# Designing a minibinder against a thioesterase-like domain

The surface this binder covers combines an exposed strand edge, the face of a neighbouring helix and the loops around them. It belongs to an acyl-ACP thioesterase-like C-terminal domain-containing protein from Sulfurimonas sp.

Target sequence: MDVNEKIDPITKGIYHKEFHVNRFDIDTYQHVNNIRYLQWMTESIPDDIADHYFMQSLNGRFINEAQQNDVMISCTNPLDEPGHFEHSIRSGNEGHFCAAARTIWKKKV

Starting design, a 77-residue minibinder: QPYPSIAGLDVRDDLPDTDAMTRAELEAYLAALRALRRRAERARRAYERRPDDPRIRREYAKTGFLVQLRAYVDPRR

Backbone model:
Amino acid sequence: MDVNEKIDPITKGIYHKEFHVNRFDIDTYQHVNNIRYLQWMTESIPDDIADHYFMQSLNGRFINEAQQNDVMISCTNPLDEPGHFEHSIRSGNEGHFCAAARTIWKKKV
Amino acid sequence: QPYPSIAGLDVRDDLPDTDAMTRAELEAYLAALRALRRRAERARRAYERRPDDPRIRREYAKTGFLVQLRAYVDPRR
């Protein structure tokens, strides 16, 4: 993937979950910490991948901020290359995208 | 102190498998981590002086994310 290529957030995913934003997800400015979006994306990957692979690469965008008590809608698709995924996080309350990413996972030895 | 969250931030990071590294590769990786931590500390100090400067906020948010990513993906197993 070209390092300058923008990642467009996917609107549909084979794997999807919802996550409630609570006070532990929030920085002192009342916005979701950027690392939480990645953690939610990782939890949307199937367990058989997450248990046996490690993240080798991240290409991500933080698009819009989210606030406490929002619901994060996480969509994840596998890409053609094994261990490659694309992700989006969308605000359930506002409807806008908060984050998008492509991740590459490699099998643990 | 928590890192600021910002929108409009792009990040790219390669996350090597430290278990597969030679000693020389591991030493180079550890040197890069120290450099990242120094960069993050400089960004923190700049942010404390001018928290409303958008370029300073972006640099602090970016370096903070990269530090947190390392702790998340490789927390010593």

All structures and binding effects here are computed, and however plausible they look, none is measured.

At the start, the binder's strand pairs with target Q56, L58, G60 and F62 through backbone hydrogen bonds. Its second helix lies against target N34, I35, Q39 and T42, while its N-terminal loop and first helix reach the target's loops. Each design is compared with the best so far, called the reference, which is initially the starting design.

## 1. R12V

R12V leaves computed binding about the same, and the reference stays. On the binder's strand, arginine rests against target V3, whereas valine only grazes target K6, L58 and N59. Binder P2 and V11 also lose packing. Valine suits strands, but finds little to grip here.

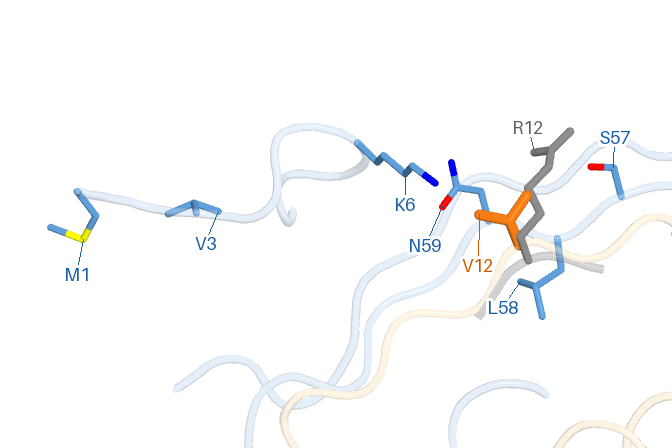
R12V near target V3, K6, L58 and N59, with the old side chain gray, the new one orange and target residues blue. Dashes in these pictures mark polar contacts in a single prediction; some don't hold up in repeat predictions, and the text doesn't count them.

## 2. Q68V

With Q68V, computed binding goes down, so the replacement is dropped. Both side chains pack from the binder's second helix onto target I35, and the salt bridge from binder D10 to target R61 disappears. Valine branches close to the backbone and fits helices poorly, which may outweigh its hydrophobic match with isoleucine.

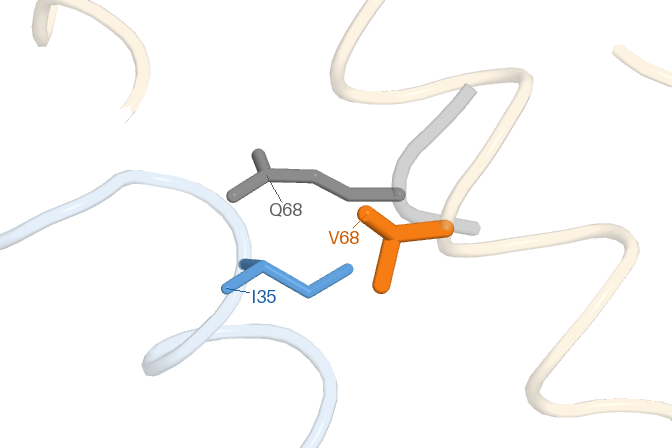
Q68V beside target I35.

## 3. Y72Q

Y72Q is predicted to be tolerated, without displacing the reference. Further along the second helix, tyrosine packs on target Q39 and T42 and hydrogen-bonds to T42. Glutamine lies against target I35 and Q39 and hydrogen-bonds to Q39. One polar anchor apparently substitutes for another.

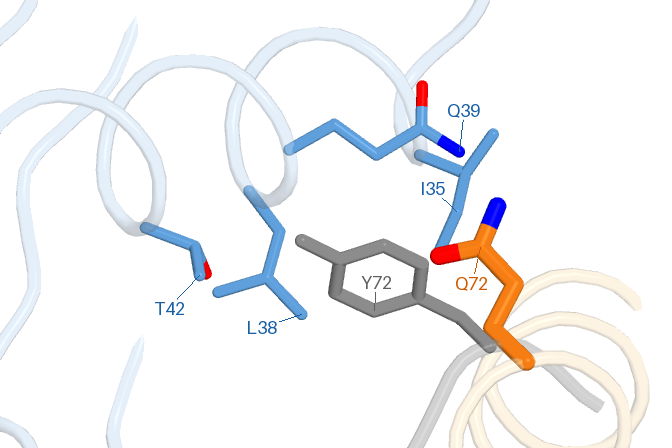
Y72Q with target I35, L38, Q39 and T42.

## 4. Q68M

Q68M comes out level in the prediction and is not kept. Methionine preserves the packing on target I35. Binder A7 gains a backbone hydrogen bond to target E65, while binder P2 leaves target T28 and binder D10 loses its salt bridge to target R61. Since that bridge also breaks in design 2, side-chain shape seems the better explanation for valine's loss.

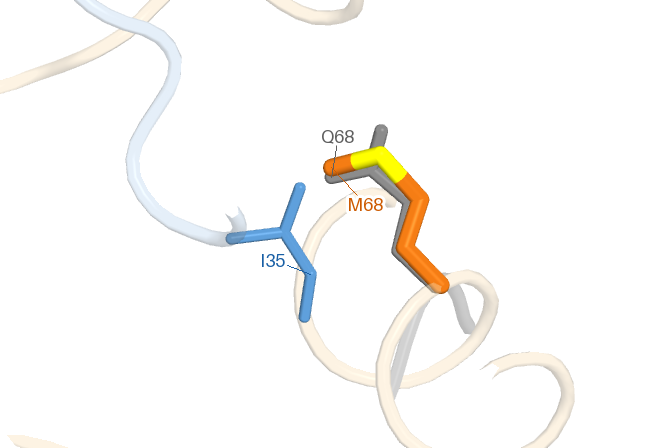
Q68M next to target I35.

## 5. F65H

F65H brings a large predicted loss and is discarded. Phenylalanine reaches from the second helix into a mostly hydrophobic patch formed by target N34, I35, L58 and F62. With histidine, the binder cannot be placed reliably. A smaller, polar ring probably fills this patch poorly and buries nitrogens that need hydrogen-bond partners.

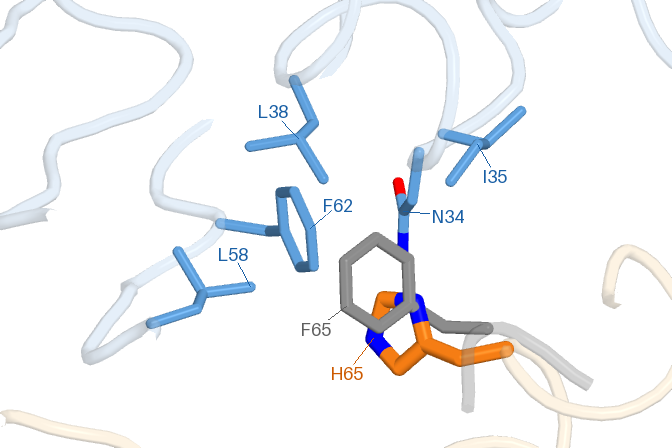
F65H overlaid on the reference pose, among target N34, I35, L38, L58 and F62.

## 6. R12L

Computed binding hardly moves with R12L, and the reference stands. The strand position trades arginine's contact with target V3 for leucine's with target N59. Binder D10 loses its bridge to target R61, and binder V11 stops packing on target G60 and F62. A hydrophobic side chain seems to offer little beside a polar asparagine.

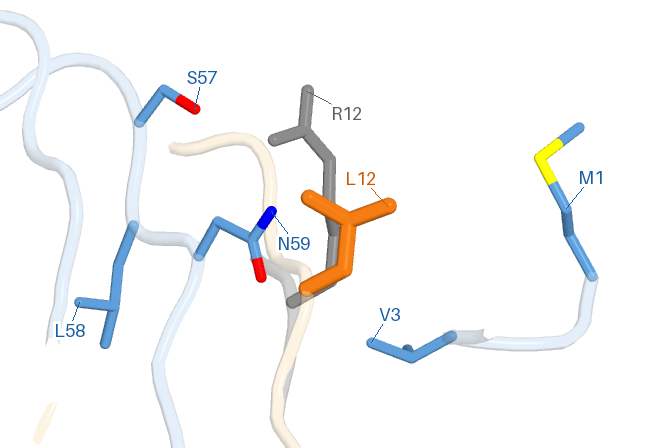
R12L near target V3, S57, L58 and N59.

## 7. L15F

L15F is predicted to boost binding, and this design becomes the reference. Leucine, on the binder's strand, packs on target M55 and Q56. Phenylalanine keeps those contacts and the backbone hydrogen bond to Q56, and also covers target S57 and L58. The broader ring plausibly buries more of the strand's nonpolar surface. Elsewhere, binder S5 gains a hydrogen bond to target E65, while binder V11 and F65 give up some packing.

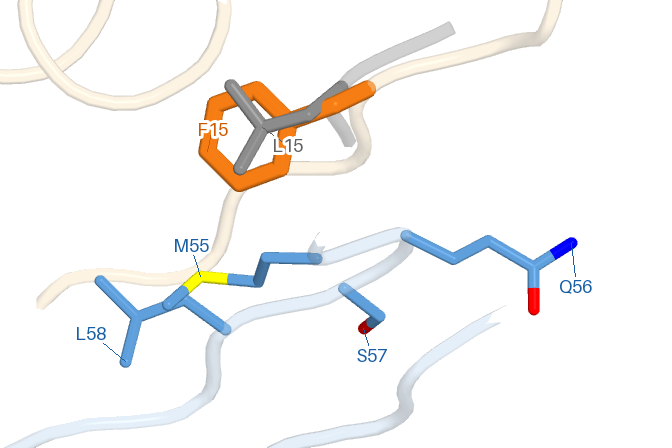
L15F along target M55, Q56, S57 and L58.

## 8. A7P

A7P comes out behind in the prediction and is set aside. In the loop leading into the binder's strand, alanine touches target N64 and E65, but proline reaches only E65. Binder I6 loses its backbone hydrogen bond to target N34, binder S5 switches from target E65 to V32, and binder F15 leaves target L58. Proline's rigid backbone may distort the loop, a cost that renewed packing by binder V11 does not offset.

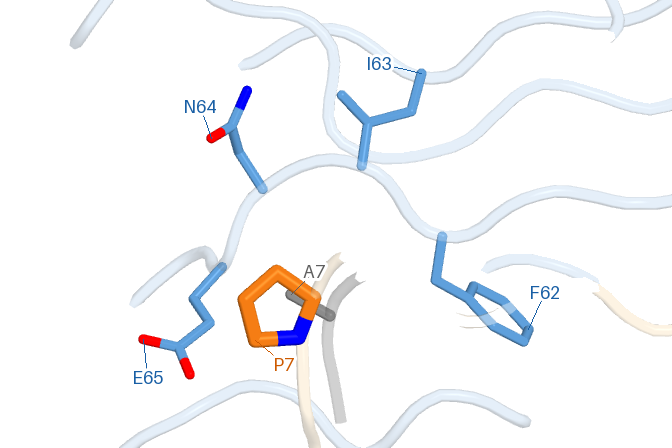
A7P beside target F62, I63, N64 and E65.

## 9. V11A

V11A is predicted to diminish binding, so valine stays. Either residue makes the backbone hydrogen bond to target G60, but binder F15 loses its contact with target L58 and the N-terminal loop rearranges its hydrogen bonds. The contacts at position 11 do not explain the loss. Alanine's weaker preference for strands may contribute.

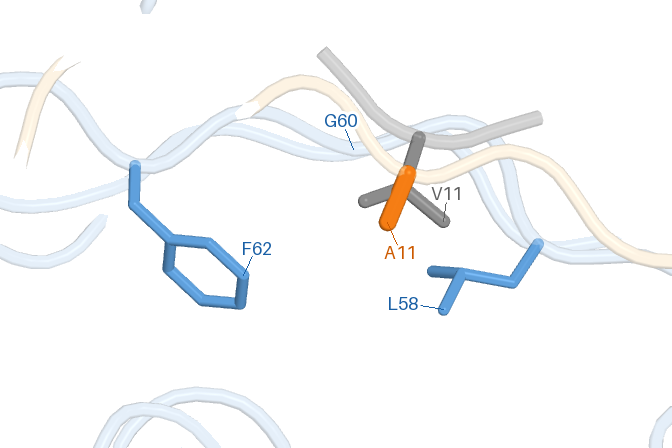
V11A near target L58, G60 and F62.

## 10. Y47I and Y72K

Together, Y47I and Y72K send computed binding sharply down, and neither is kept. In the reference, Y47 on the binder's first helix hydrogen-bonds to target Y29, and binder Y72 to target T42. The variant has no dependable modelled position. Isoleucine cannot make a side-chain hydrogen bond and lysine brings a charge near target I35 and L38, but their effects cannot be separated.

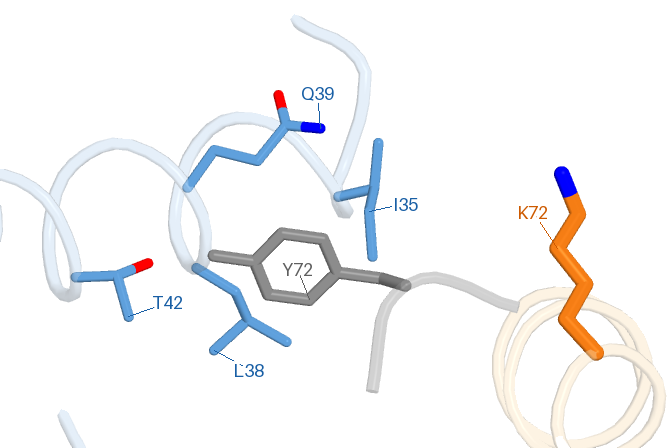
Y72K overlaid on the reference pose, with target I35, L38, Q39 and T42.

## 11. D14L and V73P

The pair D14L and V73P is predicted to be severely damaging and is dropped. Beforehand, D14 on the binder's strand hydrogen-bonds to target S57, and V73 on its second helix packs on target M55. Afterwards, no trustworthy complex emerges. Leucine removes a polar group and proline tends to disrupt helices, so either could contribute.

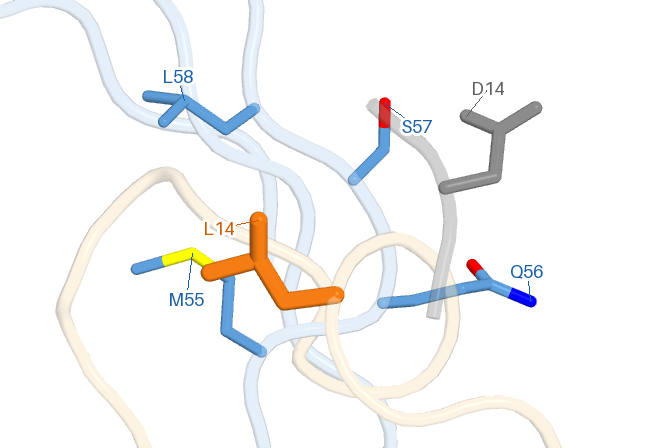
D14L overlaid on the reference pose, along target M55, Q56, S57 and L58.

## 12. V11K and Y72W

Combining V11K with Y72W puts the design far behind in the prediction, leaving the reference unchanged. Binder V11 pairs with target G60 and binder Y72 meets target Q39 and T42, but the variant's placement is too uncertain to assign contacts. Lysine might put a charge near target F62, or tryptophan might crowd the target's helix. This design cannot distinguish the two.

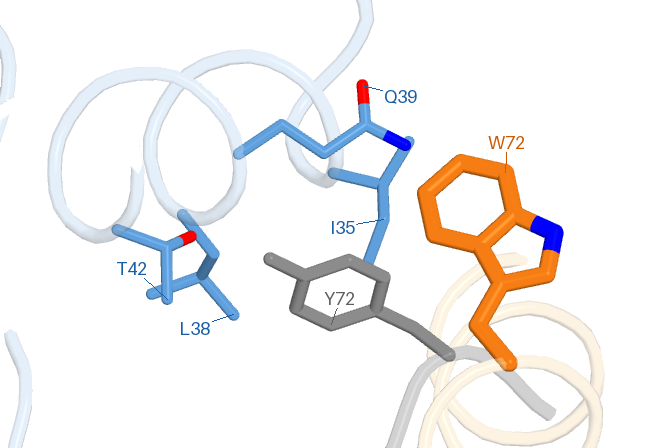
Y72W overlaid on the reference pose, against target I35, L38, Q39 and T42.

## 13. A7E and Y72V

A7E with Y72V gives a predicted loss, and both are abandoned. The binder's loop position shifts from target N64 and E65 to I63 and N64, perhaps because glutamate repels E65. On the helix, valine packs on target I35 and Q39 but cannot replace tyrosine's hydrogen bond to T42. Binder D10 also loses a salt bridge to target K6, although binder V11 and F65 regain packing. Neither replacement can be singled out.

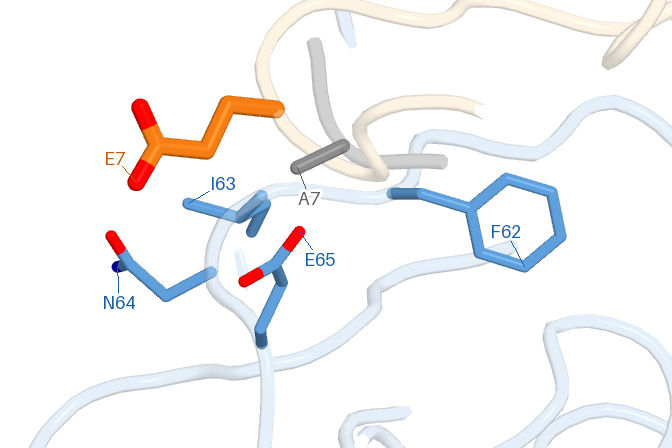
A7E beside target F62, I63, N64 and E65.

## 14. D14R and Y47W

D14R and Y47W together are predicted to be advantageous, and both enter the reference. Aspartate's hydrogen bond to target S57 gives way to arginine's faint contact with target Q56 and S57. Tryptophan only brushes target Y29, to which tyrosine hydrogen-bonds. Binder S5 also loses its bond to target E65, and binder V73 its packing on target M55. These contacts do not explain the gain, and its source within the pair is unknown.

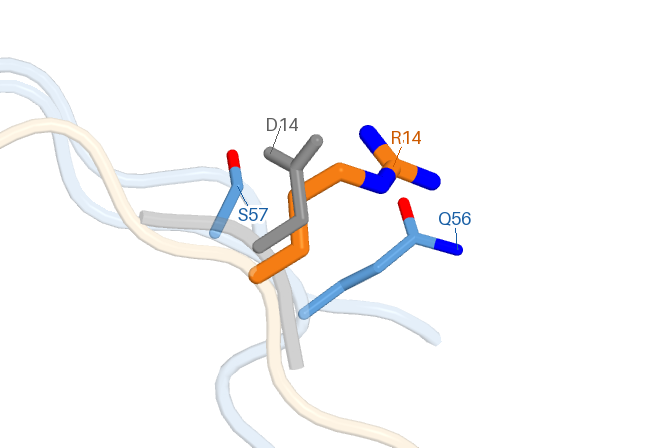
D14R near target Q56 and S57.

## 15. R12M

R12M makes no clear difference to computed binding, so arginine remains. In this reference it only skims target N4, E5, L58 and N59, and methionine is similarly loose beside L58 and N59. With valine and leucine also tolerated, this strand side chain appears peripheral to the interface.

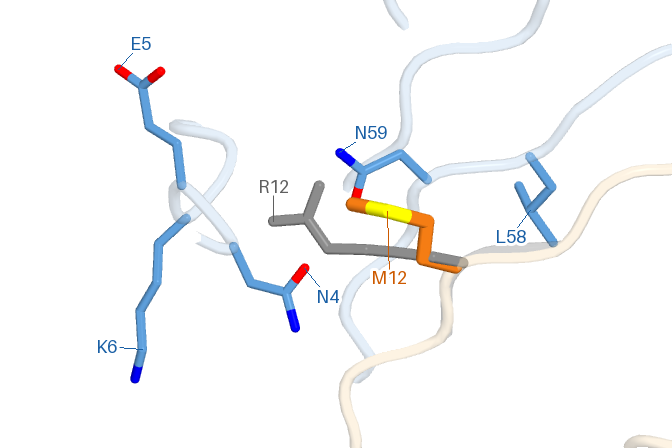
R12M near target N4, E5, K6, L58 and N59.

## 16. D13E

With D13E, computed binding goes up, making this design the reference. Both residues pair with target L58 through the backbone, and the added contact is elsewhere, between binder L69 and target L38. Glutamate keeps the charge and generally suits strands better than aspartate, so it may steady the binder's strand.

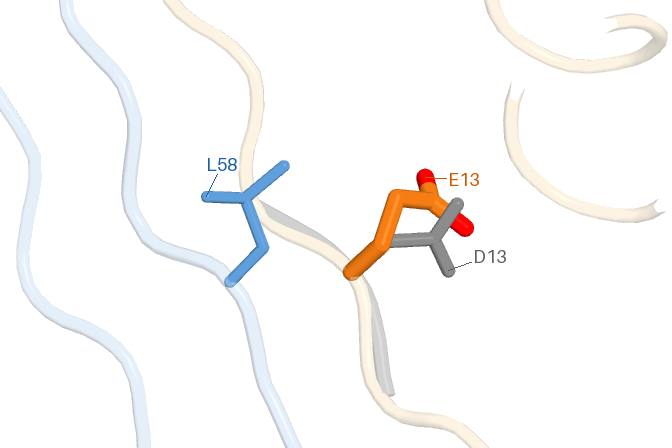
D13E opposite target L58.

## 17. L69K

A large predicted loss follows L69K, which is not carried forward. Leucine on the second helix packs on target L38 and L58, bridging the target's helix and strand. Lysine lies against I35 and L38 instead, and binder Y72 loses both its packing on target L38 and its hydrogen bond to T42. Binder I6 and F65 add packing, but a charge among hydrophobic side chains is probably too costly.

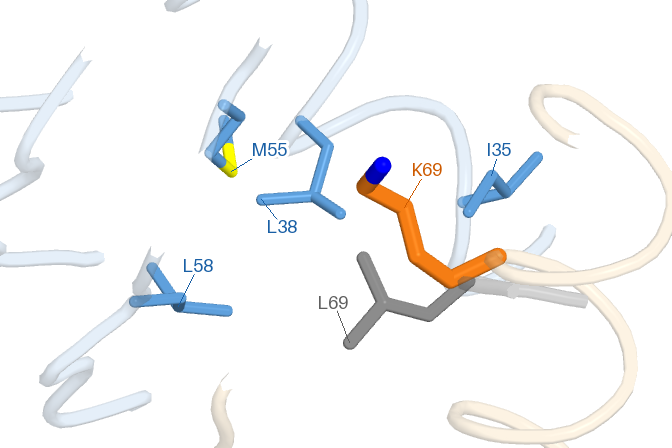
L69K among target I35, L38, M55 and L58.

## 18. S5H

S5H comes out behind in the prediction, so serine is retained. In the binder's N-terminal loop, serine packs on target H31 and E65 and makes a backbone hydrogen bond to H31. Histidine adds packing on target V32 and N34, but the bond moves to target D27 and binder A7 leaves target N64. The larger ring may push the loop out of place despite touching more residues.

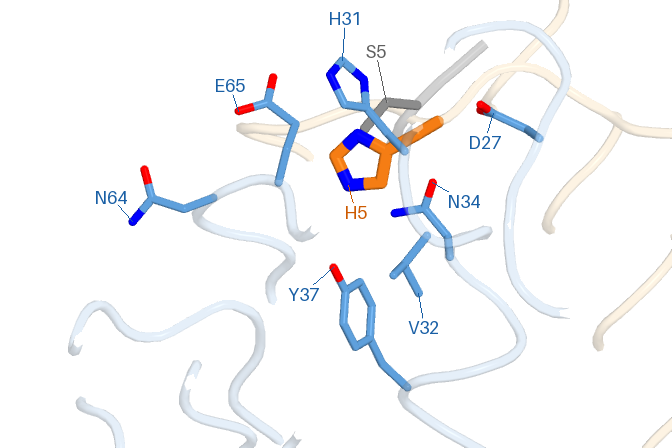
S5H with target D27, H31, V32, N34, N64 and E65.

## What this target wants from a binder

The best design overall is design 16, which carries D13E, D14R, L15F and Y47W. It comes out far ahead of the start in the prediction, with a confidently modelled interface.

Final sequence: QPYPSIAGLDVRERFPDTDAMTRAELEAYLAALRALRRRAERARRAWERRPDDPRIRREYAKTGFLVQLRAYVDPRR

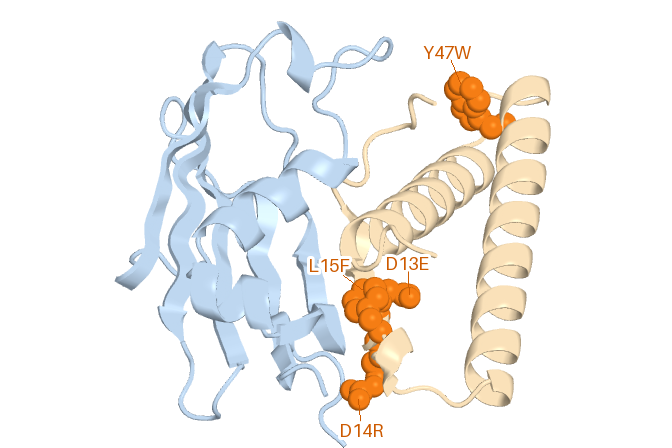
The final complex, with the target pale blue, the binder pale orange and side chains that differ from the start as orange spheres.

The predictions favor a binder strand that pairs with the target's exposed edge through binder positions 8, 9, 11, 13 and 15. Valine is preferred to alanine at 11, and glutamate to aspartate at 13. Phenylalanine at 15 covers target M55 to L58, while position 12 accepts varied side chains.

They also favor hydrophobic anchors on the second helix, with binder F65 against target I35 and F62, and binder L69 against target L38 and L58. Position 68 accepts unbranched glutamine or methionine, and position 72 accepts tyrosine or glutamine, each hydrogen-bonding to the target's helix. In the N-terminal loop, the small S5 and A7 fare best among the residues tried. Binder R14 and W47 are supported only as a pair.

The clearest predicted liabilities are a polar ring at 65 and a positive charge at 69, followed by valine at 68, proline at 7 and histidine at 5.